The target is a transcriptional repressor from Planctomycetota.

Target sequence: MVNNDLKAKAEKILKTAGFNSTKAQIFILQELLKAGKPLSREELAARLGEKCPDKVTVYRIMERFCAGNLVHKVYLSNRAWNYELAHHCDEKQCHPHFTCNNCGETFCLTGLFLPMVKGLKKGFVVQRQQVRIEGLCPACS

Starting minibinder sequence: NSVEFDPEQGFLRVVLPPPADPEEIEGRLRDLREMERIREELLAQAKDDDERLMIEQELNIIEVLVFQLMLQGEFGPSRVEVTVEIQ

The two are predicted to dock like this:
């Protein structure tokens, strides 16, 4: 059963990251694993349905997941923060994300790479670099 | 092109215009690679931190332009935005 496999996978991820595996944490990770793409807070809540914790709890869990490098925030669709698992992402850069201006679909471009920016003034430390791409996908062009 | 730096908000944003004609892609890539090579040579000879910073920022722009042209070769005209969170 795919659901049982996802539960075990979520528990392993949490354990490896040093978290105590609460039901809310497991449910949230399961939905992120199922999606295979970034989800907004609203989309995550909709997928969780009756299993969704209150908003404050969801916020707290997501912030802890980000601090623990389980989840990265991705800036998609101007001013909309989405969340995705930090699968094969570098600690400071995720793979590029492409958003189609016509259909709104988001594509993760794991085969493309932009080097980390250099030449910042001393004292500035890059925390994260994100590549966002907008255009027409093959189906809409 | 625009480069937007706001250290108080903790980001650096570089937004490039869409690329022009597909038939020019190979030629523009060749030119950008040559510009990159020249700047790498100049960087090795840089005399102070200000010169190093300027050359490195030029290399950042060149790398984004190369990335955009390679992307266009696979997906067509696109806008690329790079957001850098700084602390």
């Amino acid at each position: 059963m795919v659901n049982n496999d996802l539960k075990a996978k979520a528990e392993k991820i949490l354990k490896t990251a040093g978290f105590n595996s609460t039901k809310a944490q497991i449910f949230i990770l399961q939905e992120l694993l199922k999606a295979g793409k970034p989800l907004s807070r609203e989309e995550l809540a909709a997928r969780l349905g009756e299993k969704c914790p209150d908003k404050v709890t969801v916020y707290r869990i997501m912030e802890r997941f980000c601090a623990g490098n389980l989840v990265h925030k991705v800036y998609l669709s101007n001013r909309a923060w989405n969340y995705e698992l930090a699968h094969h992402c570098d600690e400071k850069q995720c793979h590029p994300h492409f958003t189609c201006n016509n259909c709104g679909e988001t594509f993760c471009l794991t085969g493309l790479f932009l080097p980390m920016v250099k030449g910042l003034k001393k004292g500035f430390v890059v925390q994260r670099q994100q590549v966002r791409i907008e255009g027409l996908c093959p189906a809409c062009s | 092109n625009s480069v937007e730096f706001d250290p108080e908000q903790g980001f650096l944003r570089v937004v490039l215009p869409p690329p022009a004609d597909p038939e020019e892609i190979e030629g523009r890539l060749r030119d950008l690679r040559e510009m990159e090579r020249i700047r790498e040579e100049l960087l090795a000879q840089a005399k102070d931190d200000d010169e190093r910073l300027m050359i490195e920022q030029e290399l950042n722009i060149i790398e984004v332009l190369v990335f955009q042209l390679m992307l266009q070769g696979e997906f067509g005209p696109s806008r690329v935005e790079v957001t850098v969170e700084i602390q």

All structures and binding outcomes here were computed from models of the complex, and none was measured.

## Round 1: Phe67→Val

Phe67→Val, in the binder's second helix, was predicted to bind more tightly than the starting design. Phenylalanine had lain against target Pro96, Leu112, Phe113, Leu114, Val131 and Ile133, whereas valine touched Val117 in a shifted pose. Binder Val64 and Leu71 lost their earlier contacts, but Glu40 gained a salt bridge to target Lys121, against which Glu56 and Leu59 also settled. The smaller side chain may have let the helix seat more favorably. This variant became the working design.

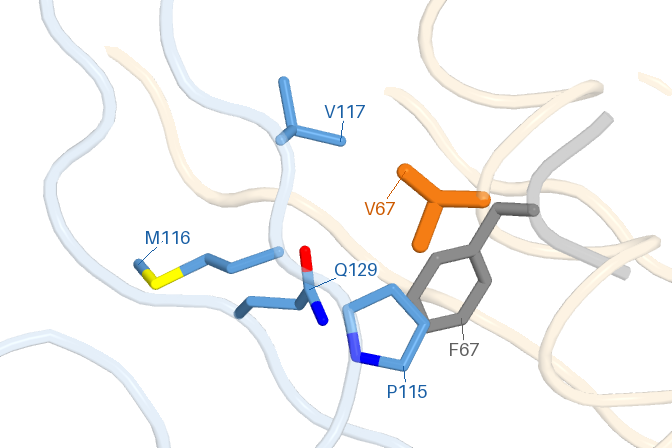
Phe67→Val near target Pro115, Met116, Val117 and Gln129, with the old binder laid onto the new pose, the old side chain gray, the new one orange and target residues blue. Throughout, dashed lines are the polar contacts of just the one model drawn; the text goes by what most predictions agree on, which may be fewer bonds.

## Round 2: Glu74→Gln and Ser78→Leu

With Glu74→Gln and Ser78→Leu together, computed binding fell sharply, and the model could not place the binder reliably. Glu74, in the second helix, had had no stable partner, while Ser78, in the following loop, had grazed target Phe98, Ile133, Glu134 and Gly135. This round alone could not assign the loss to either replacement.

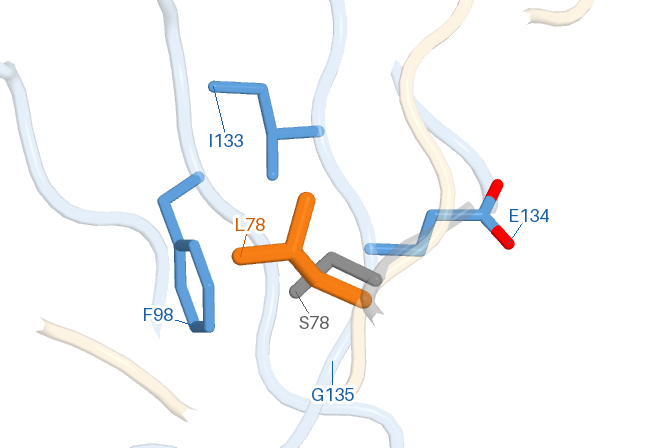
Ser78→Leu beside target Phe98, Ile133, Glu134 and Gly135.

## Round 3: Ser78→Leu

On its own, Ser78→Leu greatly underperformed the working design in silico. Leucine packed against target Ile133, but the pose moved, and binder Pro7 left target Phe124 while Glu40 and Glu56 left Lys121. The loop probably had too little room for a bulky side chain, so the new hydrophobic contact came at a cost elsewhere.

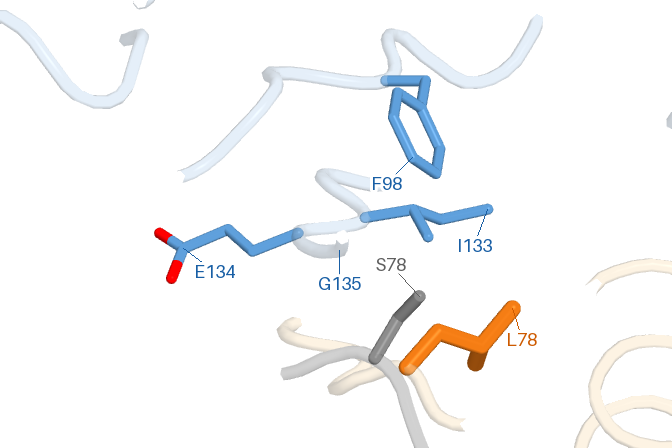
Ser78→Leu with target Phe98, Ile133, Glu134 and Gly135.

## Round 4: Leu53→Glu

Leu53→Glu, in the second helix, left computed binding essentially unchanged. Leucine had rested against target Lys122, and glutamate kept that contact while adding a salt bridge. Exposed charge pairs often gain little, because both partners must give up favorable contact with water. The working design kept leucine.

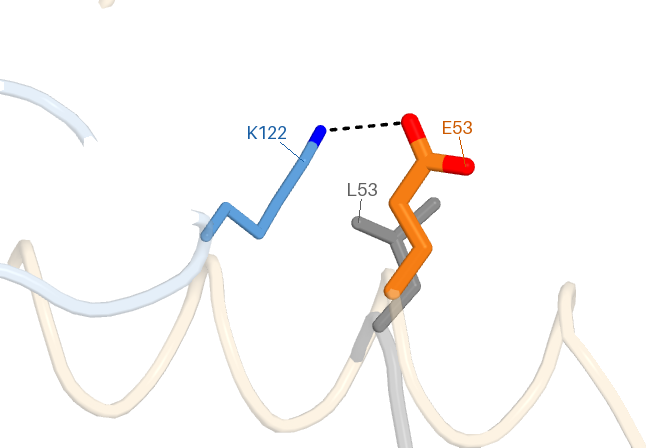
Leu53→Glu next to target Lys122.

## Round 5: Glu58→Gln and Leu71→Ala

The second-helix pair Glu58→Gln and Leu71→Ala performed about as well as the working design in silico and was not retained. Position 58 had no lasting target contact in either form. Leu71 had packed against target Leu114, Pro115 and Val131, whereas alanine only brushed Leu114. Binder Glu74 moved against Leu114, perhaps compensating, while Val64 lost touch with target Val117.

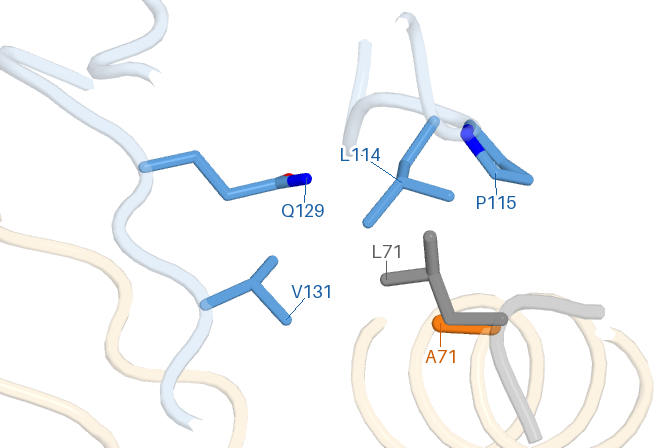
Leu71→Ala near target Leu114, Pro115, Gln129 and Val131.

## Round 6: Glu63→Lys and Ser78→Leu

Combining Glu63→Lys with Ser78→Leu made the binder far less likely to bind, by the model, and no dependable pose emerged. Glu63 had rested on target Leu120 from the second helix. Since Leu78 had been damaging alone, the result said little about the charge reversal, except that it offered no rescue.

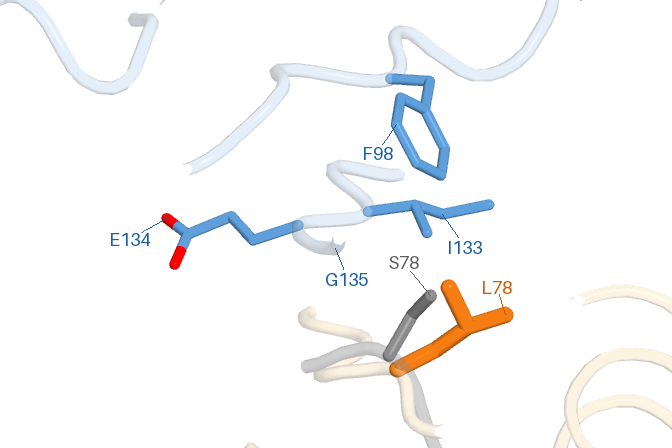
Ser78→Leu among target Phe98, Ile133, Glu134 and Gly135.

## Round 7: Leu59→Phe and Ile86→Lys

Leu59→Phe with Ile86→Lys was predicted to bind much more weakly, leaving the binder's placement uncertain. Leu59, in the second helix, had touched target Lys121, and Ile86, near the end of the third strand, had packed against target Phe124. A charge on that aromatic surface could have been costly, as could the larger ring at 59; the two were not separated.

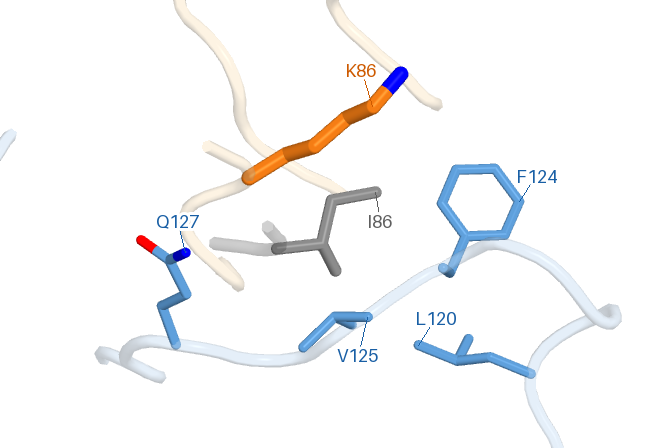
Ile86→Lys near target Leu120, Phe124, Val125 and Gln127.

## Round 8: Leu71→Gln and Ser78→Asp

Computed binding dropped steeply with Leu71→Gln and Ser78→Asp, and the model found no convincing complex. Glutamine put a polar group where leucine had met target Leu114, Pro115 and Val131. Aspartate added negative charge where serine had lain close to target Glu134. Either mismatch might have been responsible.

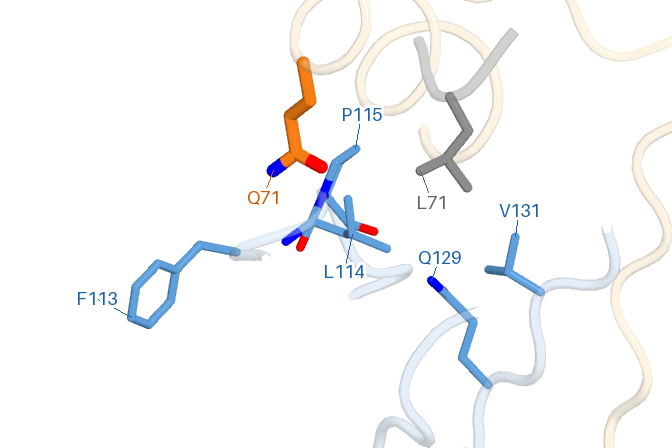
Leu71→Gln near target Phe113, Leu114, Pro115, Gln129 and Val131, with the variant laid onto the earlier design's pose.

## Round 9: Glu74→Gln

Tested alone, Glu74→Gln made no appreciable difference to predicted binding. Where glutamate had lacked a regular partner, glutamine formed a hydrogen bond to the backbone of target Phe113, which may merely have replaced one to water. This result pointed further to Leu78 as the problem in round 2. Glu74 stayed.

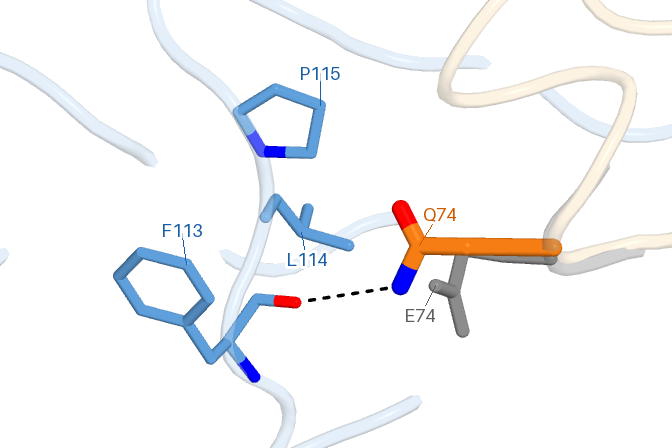
Glu74→Gln beside target Phe113, Leu114 and Pro115.

## Round 10: Arg79→Tyr

Arg79→Tyr, in the third strand, was predicted to diminish binding severely and gave no trustworthy pose. Arginine had made both a backbone hydrogen bond and a salt bridge with target Glu134, despite lying near the like-charged Arg132. Tyrosine could not supply the salt bridge, and its rigid ring may have fitted poorly at this end of the paired strands.

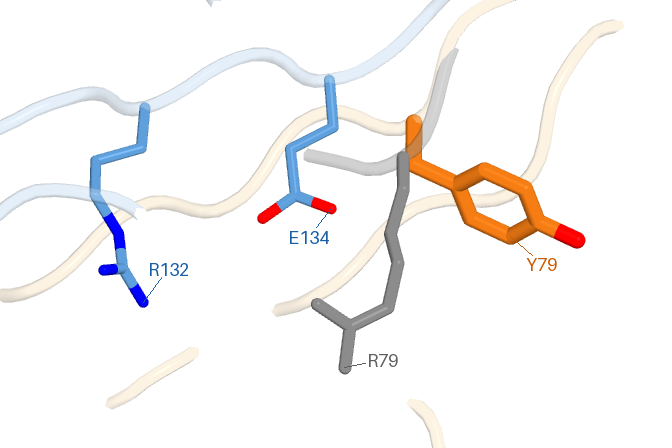
Arg79→Tyr with target Arg132 and Glu134.

## Round 11: Leu71→Val and Glu81→Tyr

Leu71→Val plus Glu81→Tyr came out level with the working design in silico and was set aside. Valine met target Ile133 in place of Leu114, Pro115 and Val131. In the third strand, tyrosine gave up glutamate's salt bridge to target Arg132 but kept the backbone hydrogen bond and lay against Arg132 and Glu134. The pose shifted, trading contacts with target Lys121 and Phe124 for others with Lys118 and Gly119.

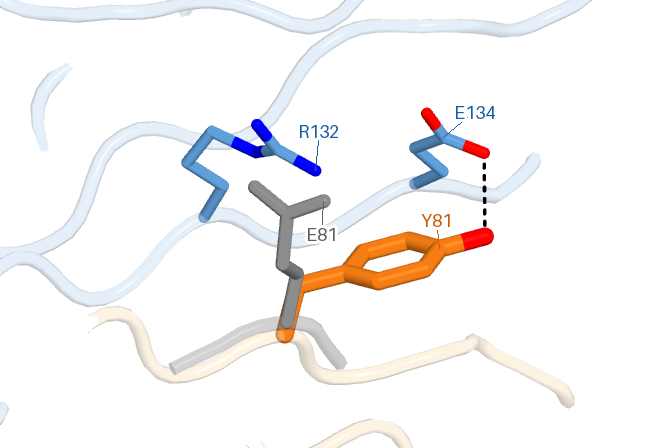
Glu81→Tyr beside target Arg132 and Glu134.

## Round 12: Glu85→Leu

Computed binding held steady with Glu85→Leu, also in the third strand. Glutamate's salt bridge to target Arg128 and hydrogen bond to Gln130 gave way to packing against those same residues. The backbone hydrogen bonds to target Gln127 and Arg128 survived, suggesting that they mattered more than the charge. The replacement was not adopted.

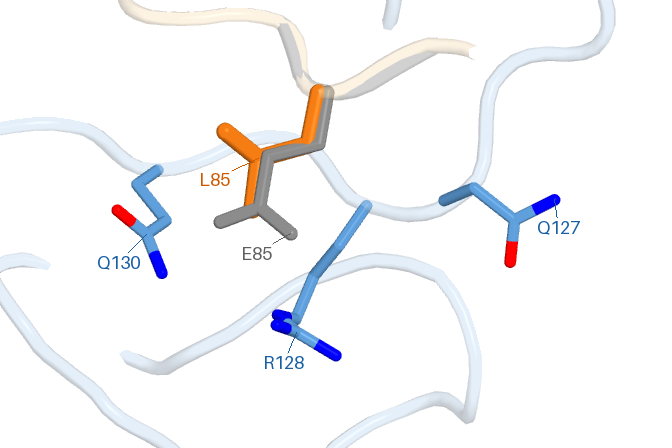
Glu85→Leu with target Gln127, Arg128 and Gln130.

## Round 13: Glu40→Arg and Leu71→Ala

With Glu40→Arg and Leu71→Ala, the binder was about as likely to bind as before, by the model, so the working design stood. Arginine, in the first helix, lost the salt bridge to target Lys121 and found no consistent partner. Alanine again only skimmed target Leu114. Neither the salt bridge nor leucine's bulk appeared essential.

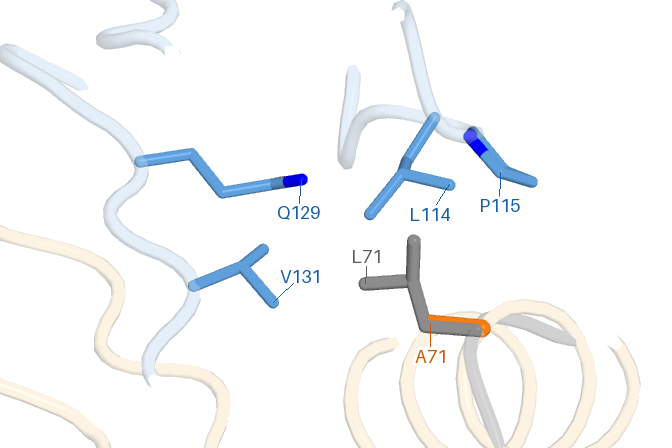
Leu71→Ala alongside target Leu114, Pro115, Gln129 and Val131.

## Round 14: Glu56→Arg and Arg79→Ser

Glu56→Arg together with Arg79→Ser underperformed by a wide margin in silico, with no well-defined pose. Glu56, in the second helix, had lain against target Lys121 and Lys122, which could repel an arginine. Serine removed the side chain that had paired with target Glu134. Both were plausible causes, and neither was isolated.

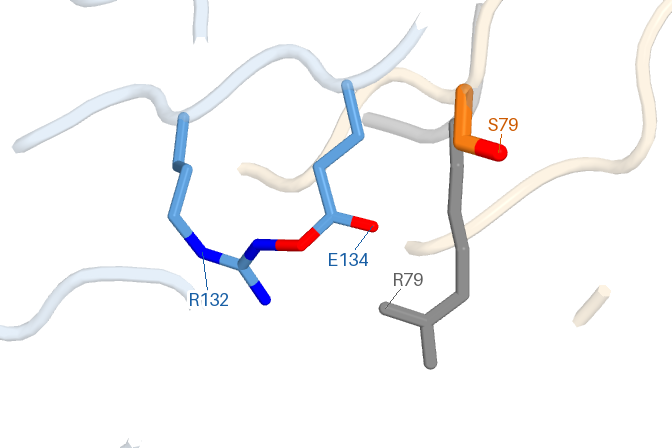
Arg79→Ser near target Arg132 and Glu134.

## Round 15: Val80→Leu

Val80→Leu was predicted to weaken binding greatly, and the model no longer settled on a complex. Valine had packed from the third strand against target Ile133. Leucine is also hydrophobic, but it reaches farther and favors strands less than β-branched valine does, so it may have disturbed the close fit between the strands.

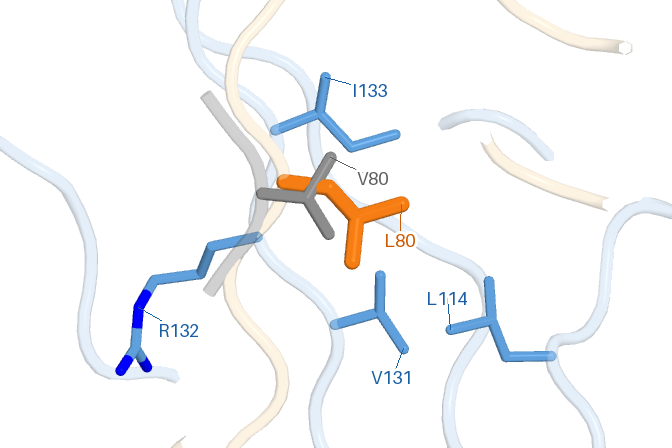
Val80→Leu amid target Leu114, Val131, Arg132 and Ile133.

## Round 16: Glu40→Gln and Glu56→Trp

Glu40→Gln with Glu56→Trp was predicted to boost binding substantially. Glutamine lost the salt bridge to target Lys121, while tryptophan lay against target Lys118 and Gly119, away from glutamate's former partners Lys121 and Lys122. In the shifted pose, binder Leu53 reached Lys121 and Leu59 left it. Binder Asn60 now touched target Val117 and moved its hydrogen bond from the backbone of Lys121 to that of Lys118.

A broad indole ring suits the flat surface offered by a glycine and a lysine's hydrocarbon stem, which may explain the gain, although neither replacement was tested alone. Both entered the working design.

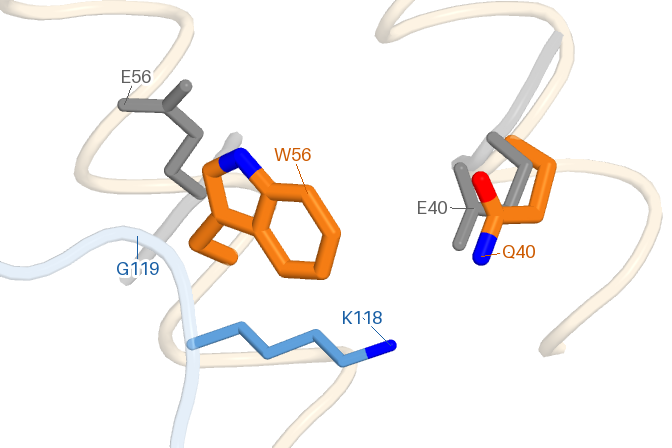
Glu56→Trp and Glu40→Gln, with target Lys118 and Gly119 drawn and the old binder laid onto the new pose.

## Round 17: Glu74→Lys

Against the updated working design, Glu74→Lys sent computed binding far down. Glutamate had just grazed target Pro138, whereas lysine packed against Leu114. Farther along the helix, binder Leu53 lost target Lys121, Trp56 lost Gly119, and Asn60 lost its hydrogen bond to Lys118. Lysine may have disturbed the helix's seating in a way that glutamine, in the earlier design, had not.

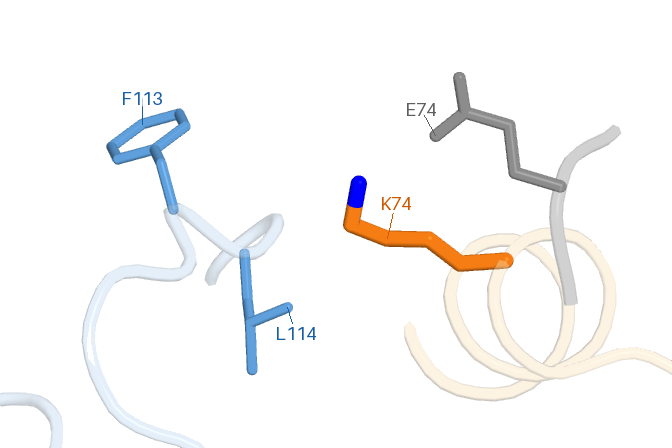
Glu74→Lys near target Phe113 and Leu114, with the old binder laid onto the new pose.

## Round 18: Glu85→Pro

Glu85→Pro left the binder much less likely to bind, by the model, and without a credible pose. Glu85 had formed backbone hydrogen bonds with target Gln127 and Arg128. Leucine had preserved these in round 12, but proline lacks the amide hydrogen and distorts strands, so it probably broke the pairing.

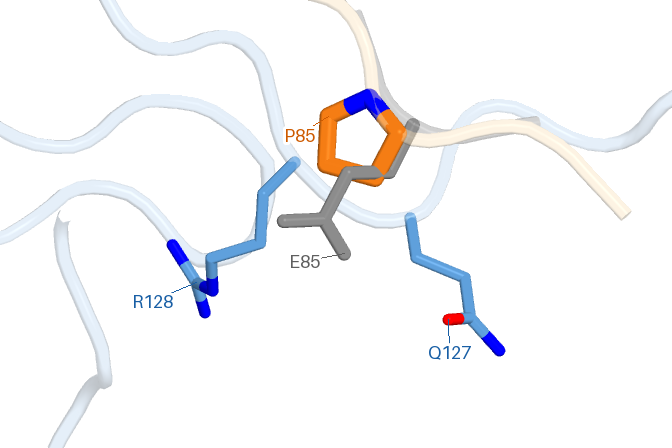
Glu85→Pro beside target Gln127 and Arg128.

## Round 19: Arg79→Met and Val84→Ile

The third-strand replacements Arg79→Met and Val84→Ile were together predicted to bind far more weakly. Methionine kept the backbone hydrogen bond to target Glu134, and isoleucine kept valine's contacts with target Val117, Val126 and Gln129. Elsewhere, binder Asn60 lost its hydrogen bond to target Lys118, and Phe75 lost contact with Cys137. The local contacts did not explain so large a drop; Arg79 had no salt bridge to lose in this working design.

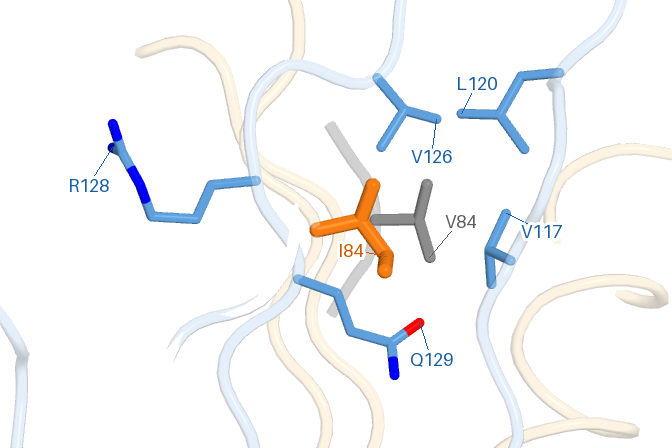
Val84→Ile among target Val117, Leu120, Val126, Arg128 and Gln129.

## What the predictions favor

The best design was that of round 16, carrying Glu40→Gln, Glu56→Trp and Phe67→Val. It far outperformed the starting design in silico and had a confidently modelled interface.

Final sequence: NSVEFDPEQGFLRVVLPPPADPEEIEGRLRDLREMERIRQELLAQAKDDDERLMIWQELNIIEVLVVQLMLQGEFGPSRVEVTVEIQ

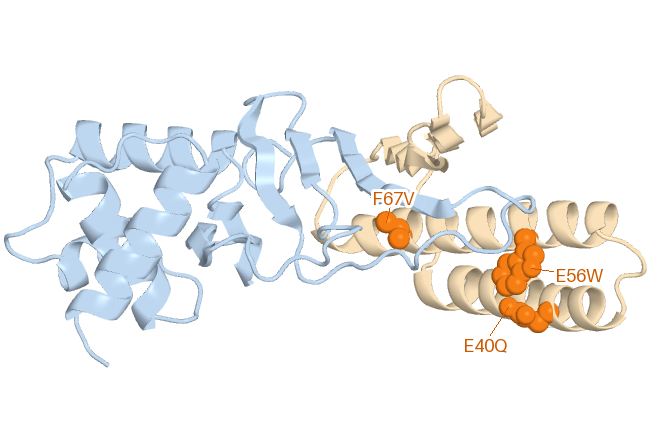
The whole final complex, with the target pale blue, the binder pale orange and side chains that differ from the start as orange spheres.

The predictions favored a binder strand whose backbone, through residues 79, 81, 83, 85 and 87, paired with the target strand from Glu134 back to Val125. Hydrophobic side chains lined this pairing: binder Val80 on target Ile133, Val82 on Leu114 and Val131, Val84 on Val117 and Val126, and Ile86 on Phe124. Binder Phe5 and Pro7 also covered Phe124, while Phe75 met target Phe98, Phe107, Leu109, Cys137 and Pro138 at the other end.

Along the second helix, the model preferred valine to phenylalanine at 67, facing target Leu112 and Leu114. It also favored tryptophan at 56, over target Lys118 and Gly119, in company with Gln40, and with Asn60 hydrogen-bonded to the Lys118 backbone. Position 71 tolerated smaller nonpolar residues, and salt bridges from 40, 53, 81 and 85 appeared to matter little.

The predictions argued for keeping a small serine at 78, valine at 80 and arginine at 79, where every variant tried fared poorly. The replacements to avoid were leucine at 78 or 80, tyrosine at 79, lysine at 74 and proline at 85, with lysine at 86 suspect on weaker evidence.